# Reshaping a minibinder against aminoglycoside 6'-N-acetyltransferase

An arginine projects from a helix of aminoglycoside 6'-N-acetyltransferase, placing a positive charge beside a largely nonpolar patch. An 85-residue minibinder is modelled against this site. All structures and binding outcomes here are predictions, with no laboratory measurements behind them.

Target sequence: MELTGDRVLLRPTADGDAEILDRVVREPEVAAWWSPPPTGYQDKLAIVFDGEVIGAIQYGEETDPQFRRAGIDIFLTTRLRGRGLGADAVRTLARWLVRERGHHRLTIDPAAANTSAIRCYGKVGFKPVGVMRAYWHNAHSGAWEDGLLMDLLAHELT

Starting binder sequence: MIYFFDYKGYTLFIASDDPDSLFVRNKDGEDFMITKEDLSKEGEGLELLEKIQEELRKGNITLSDEKLAKLVEKLVEVIEKILSQ

The arginine is Arg119. Every target residue discussed is numbered above 100, and lower numbers belong to the binder. Each mutant is compared with the working design, the best one so far, which is initially the starting sequence.

## Asp31Tyr

What happens when binder Asp31 becomes tyrosine? The change is predicted to diminish binding. Aspartate on the fourth strand rests against target Lys127, whereas the mutant cannot be placed reliably. Lost charge attraction or added bulk might contribute.

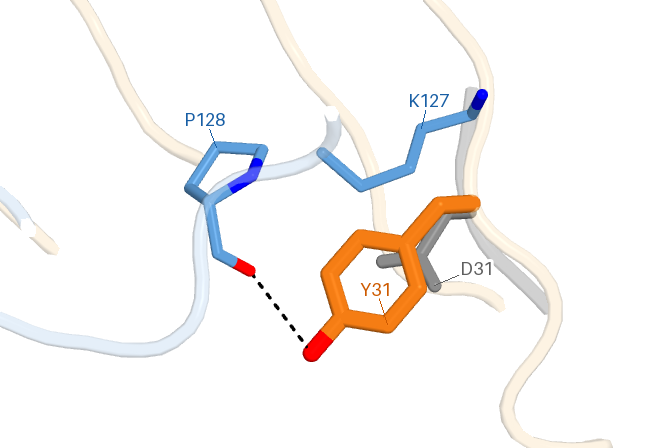
Asp31Tyr near target Lys127 and Pro128, with the old side chain gray, the new one orange and target residues blue. Dashes in these pictures mark polar contacts in a single prediction; a bond that most other predictions lack is treated as absent in the text.

## Met1Tyr, Asp17Thr, Asp20Ser and Arg25Val

How do three loop changes and a strand change fare together? They are computed to be unfavorable. Beforehand, Met1 touches target Ala112 and Ala113, Asp17 hydrogen-bonds to Thr115, Asp20 grazes Arg119, and Arg25 hydrogen-bonds to the Pro128 backbone. The mutant has no dependable bound arrangement, and no single change can be blamed.

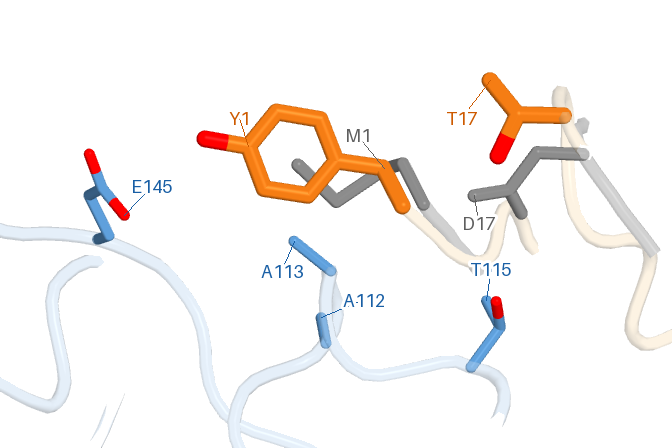
Met1Tyr and Asp17Thr laid onto the earlier design's pose, with target Ala112, Ala113, Thr115 and Glu145.

## Phe4Gln

Does the binder's first strand prefer a ring or an amide here? Phe4Gln is predicted to boost binding greatly. Phenylalanine only brushes target Val131, while glutamine hydrogen-bonds to its backbone, probably satisfying a polar group that the ring cannot. Gln4 joins the working design.

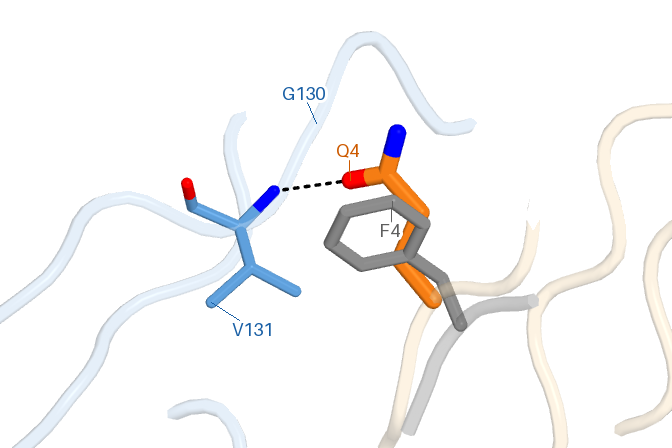
Phe4Gln beside target Gly130 and Val131.

## Phe23Leu

Can leucine stand in for phenylalanine on the third strand? Phe23Leu is computed to be strongly unfavorable. The ring lies against target Ile118, Gly122, Pro128 and Met150, spanning helix and strands. With leucine the binder's placement becomes uncertain, suggesting that this patch needs the ring's shape as well as its nonpolar character.

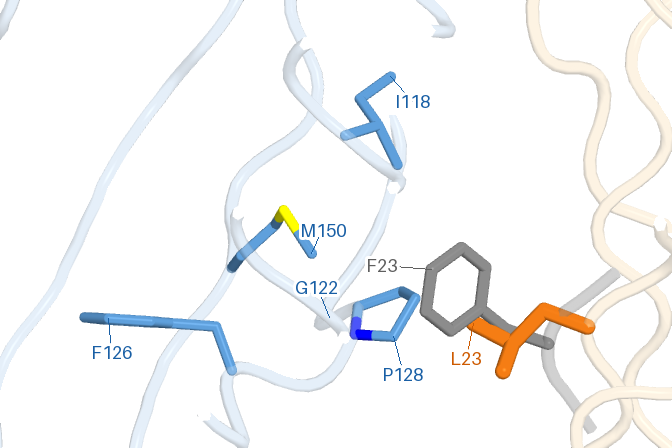
Phe23Leu among target Ile118, Gly122, Phe126, Pro128 and Met150.

## Glu30Lys

What does a charge reversal on the fourth strand do? Glu30Lys leaves predicted binding essentially unchanged. Neither side chain keeps a lasting contact with the target, which likely explains the indifference. The working design retains Glu30.

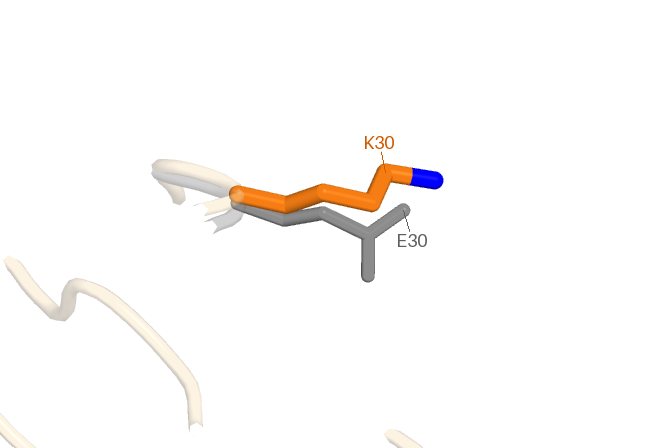
Glu30Lys, with no target residue near enough to draw.

## Asp20Gln

How does a longer, neutral side chain do in this binder loop? Asp20Gln is predicted to diminish binding. Aspartate only skims target Arg119, whereas glutamine settles against it, and binder Ile2 gains packing with Ala112. The negative charge may be worth more near the arginine than the closer contact is.

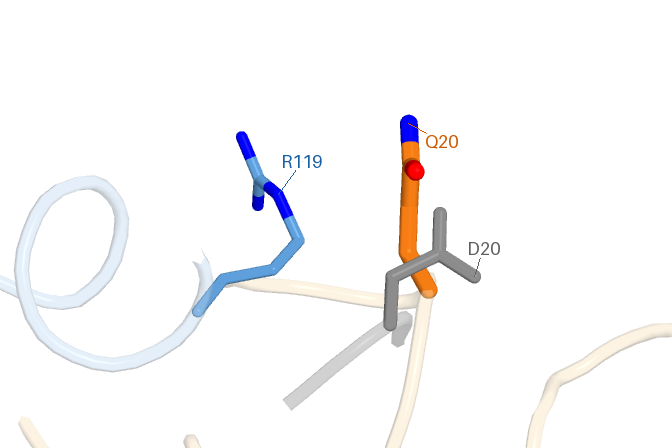
Asp20Gln next to target Arg119.

## Met1Phe, Ile2Trp, Ala15His and Asp31Tyr

What follows when four interface positions turn aromatic? The combination is computed to be highly unfavorable. In the working design, Ile2 forms a backbone-to-backbone hydrogen bond with target Ala112 and nestles against Ile118 and Leu148. Met1 meets Ala112 and Ala113, Ala15 meets Thr115, and Asp31 meets Lys127. The mutant yields no trustworthy pose. Crowding is plausible, though its source cannot be singled out.

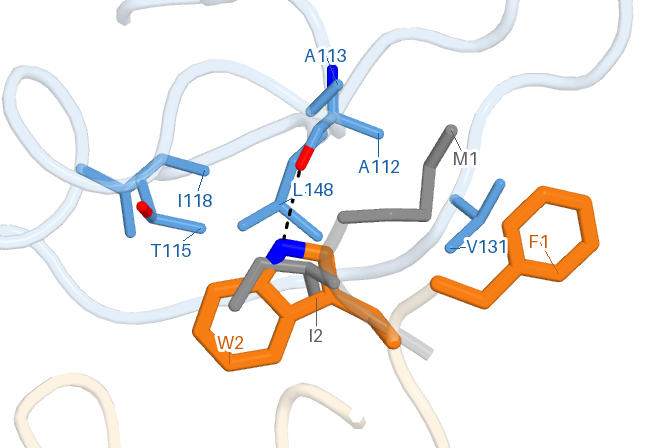
Ile2Trp and Met1Phe with target Ala112, Ala113, Thr115, Ile118, Val131 and Leu148.

## Phe13Tyr

Does a hydroxyl on this second-strand ring matter? Phe13Tyr is computed to be roughly neutral. Both rings cover target Pro128, Gly130 and Leu148, and tyrosine adds a hydrogen bond to the Val129 backbone. That bond may only repay the cost of taking the hydroxyl out of water. Phe13 stays.

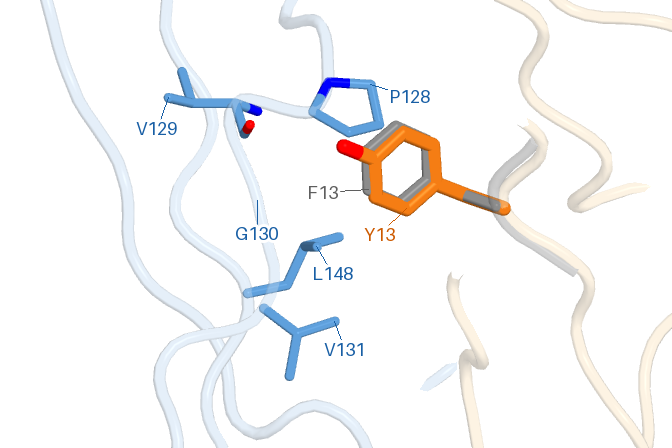
Phe13Tyr against target Pro128, Val129, Gly130, Val131 and Leu148.

## Ile2Leu, Gly9Asn, Ser16Ile and Asp31Ala

What comes of pairing two strand changes with two loop changes? This mutant is predicted to diminish binding. Leu2 preserves the contacts with target Ala112, Ile118 and Leu148, Ala31 still meets Lys127, and loop positions 9 and 16 make no steady contact before or after.

Elsewhere, binder Phe23 trades Met150 for Lys127, Asp17 loses its packing against Thr115, and Arg25 gains a salt bridge to Asp151. These mixed shifts point to no single cause.

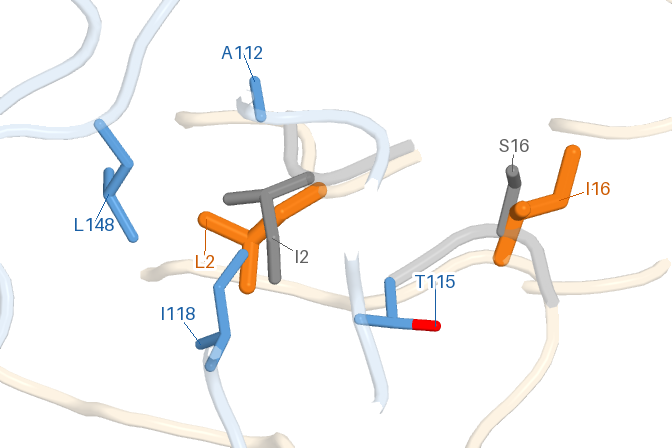
Ile2Leu and Ser16Ile with target Ala112, Thr115, Ile118 and Leu148.

## Ala15Gln

How does the second strand take a longer side chain facing the target helix? Ala15Gln is predicted to diminish binding sharply. Alanine touches Thr115, and glutamine reaches Ile118 as well, while binder Ile2 gains packing with Ala112. However, Asp17 loses both its hydrogen bond and its packing with Thr115, and Met33 leaves Arg119. The larger residue seems to push its neighbors away from the helix.

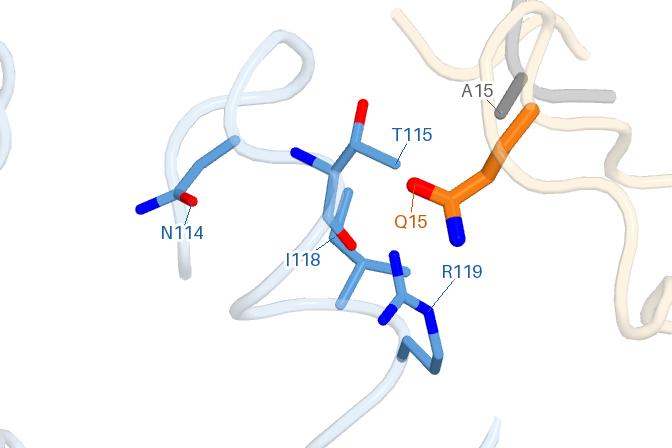
Ala15Gln facing target Asn114, Thr115, Ile118 and Arg119.

## Phe23Tyr

What if binder position 23 keeps its ring and gains a hydroxyl? Phe23Tyr is computed to be unfavorable. Tyrosine retains target Pro128 but gives up Ile118, Gly122 and Met150. Binder Ala15 also parts from Thr115, and Met33 from Arg119 and Gly122. Together with the leucine result, this suggests a patch closely matched to phenylalanine.

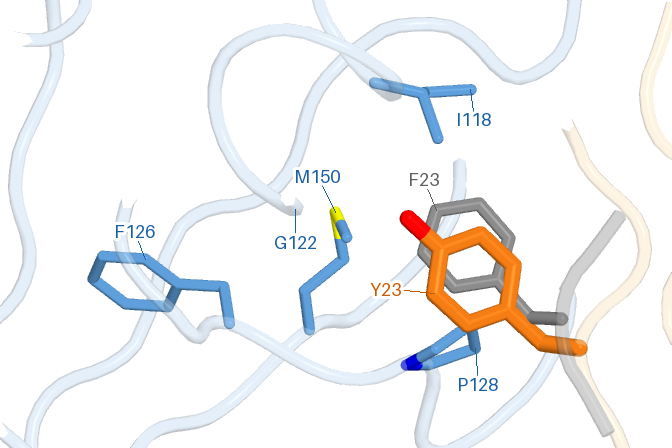
Phe23Tyr among target Ile118, Gly122, Phe126, Pro128 and Met150.

## Asp31Leu

Does a branched hydrocarbon suit the spot beside target Lys127? Asp31Leu is predicted to diminish binding substantially. Leucine contacts the lysine as aspartate does, and binder Arg25 gains a hydrogen bond to the Val129 backbone. The contacts do not explain so large a drop.

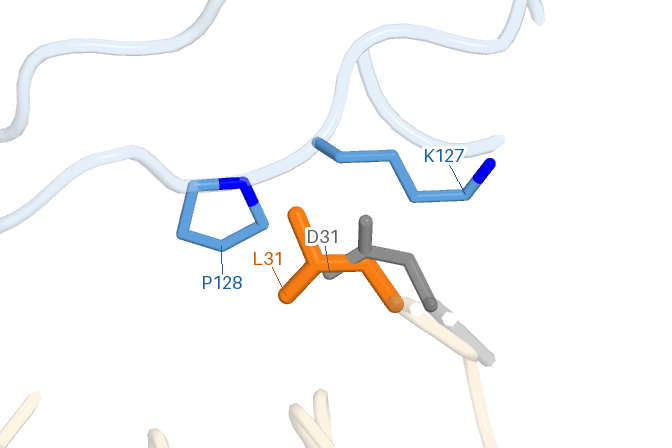
Asp31Leu beside target Lys127 and Pro128.

## Ile2Leu, Ser21Tyr, Asp31Ala and Lys36Val

How do three strand changes fare alongside one in the binder's first helix? The set is computed to be favorable, and all four changes enter the working design. Ser21 scarcely reaches target Thr115 and Arg119, but Tyr21 hydrogen-bonds to the Thr115 backbone and lies against Ile118 and Arg119. Leu2 and Ala31 keep their predecessors' contacts, position 36 stays off the interface, and Phe23 picks up Lys127.

Tyrosine offers both a packing surface and a polar tip, making it a plausible contributor, but no mutant tests it alone.

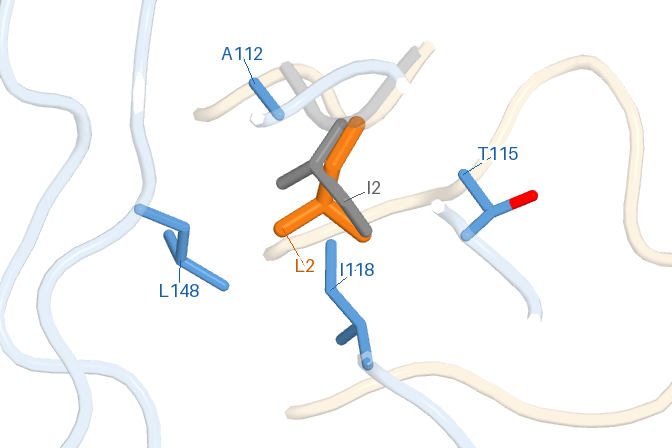
Ile2Leu with target Ala112, Thr115, Ile118 and Leu148.

## Leu2Ile

What does returning binder position 2 to isoleucine do? Leu2Ile is predicted to boost binding and is carried forward. Both isomers make the backbone hydrogen bond with target Ala112 and touch Ile118 and Leu148, but isoleucine now meets Thr115 too. Branching closer to the backbone may improve the fit, and it generally suits strands.

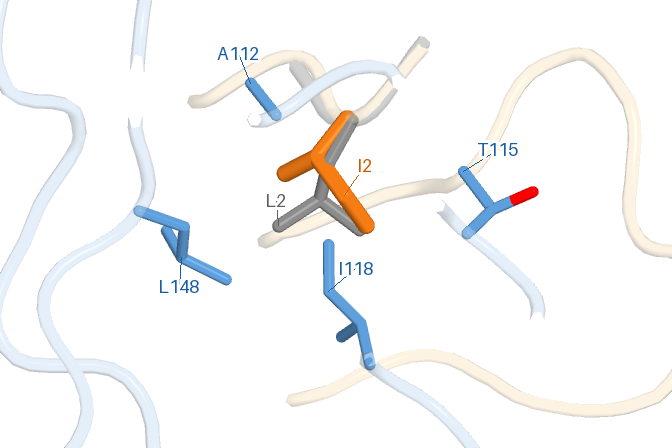
Leu2Ile near target Ala112, Thr115, Ile118 and Leu148.

## Asp18Ala

What is the effect of trimming this loop aspartate to a methyl group? Asp18Ala is computed to be markedly unfavorable. The salt bridge to target Arg119 disappears, leaving alanine in only glancing contact with Thr115 and Arg119. Binder Ile2 and Asp17 also lose packing with Thr115, and Tyr21 loses its hydrogen bond there. The charge pair probably steadies this whole side of the interface.

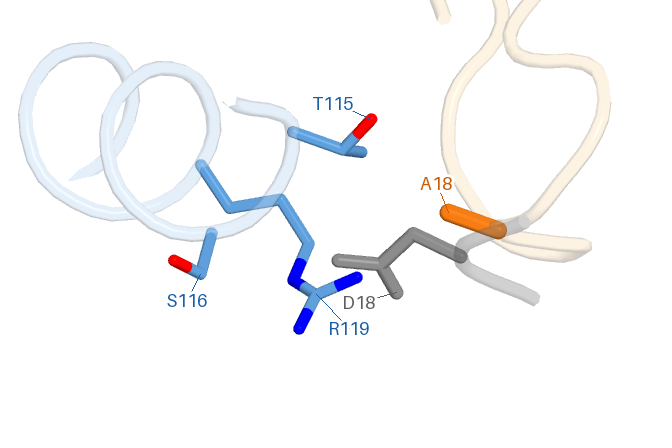
Asp18Ala near target Thr115, Ser116 and Arg119.

## Phe4Gln, Ser21Tyr, Asp31Ala and Lys36Val together

The best design overall differs from the start by these four changes. It is predicted to bind far better, with a confidently modelled interface.

Final binder sequence: MIYQFDYKGYTLFIASDDPDYLFVRNKDGEAFMITVEDLSKEGEGLELLEKIQEELRKGNITLSDEKLAKLVEKLVEVIEKILSQ

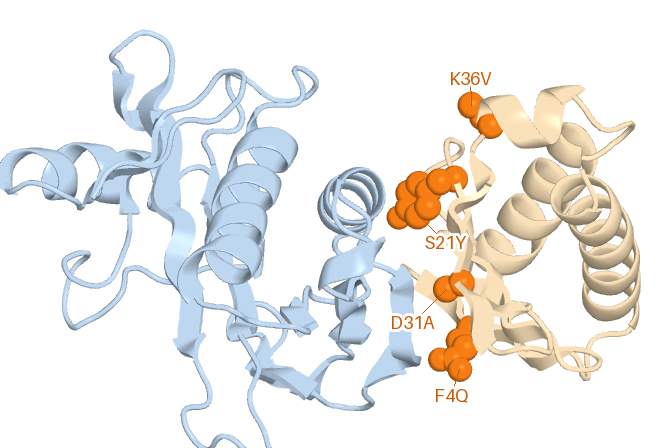
The whole final complex, with the target pale blue, the binder pale orange and side chains that differ from the start as orange spheres.

## What this target wants from a binder

The predictions favor a nonpolar center of specific shape: binder Phe23 over target Ile118, Gly122, Pro128 and Met150, isoleucine at position 2 against Ile118 and Leu148, and phenylalanine or tyrosine at position 13.

Around that center, they favor glutamine at position 4 to reach the Val131 backbone, and acidic side chains near Arg119, where Asp18 and Asp20 form salt bridges in the final model. That model also has hydrogen bonds from Asp17, Tyr21 and Arg25 and packing from Met1 and Met33, though their separate contributions are untested.

The predictions argue against leucine or tyrosine at position 23, enlarging Ala15, and neutralizing Asp18 or Asp20. Position 31 holds alanine in the best design, while leucine and tyrosine there are best avoided. An added contact does not guarantee better predicted binding, especially when it costs a charge or disturbs neighboring contacts.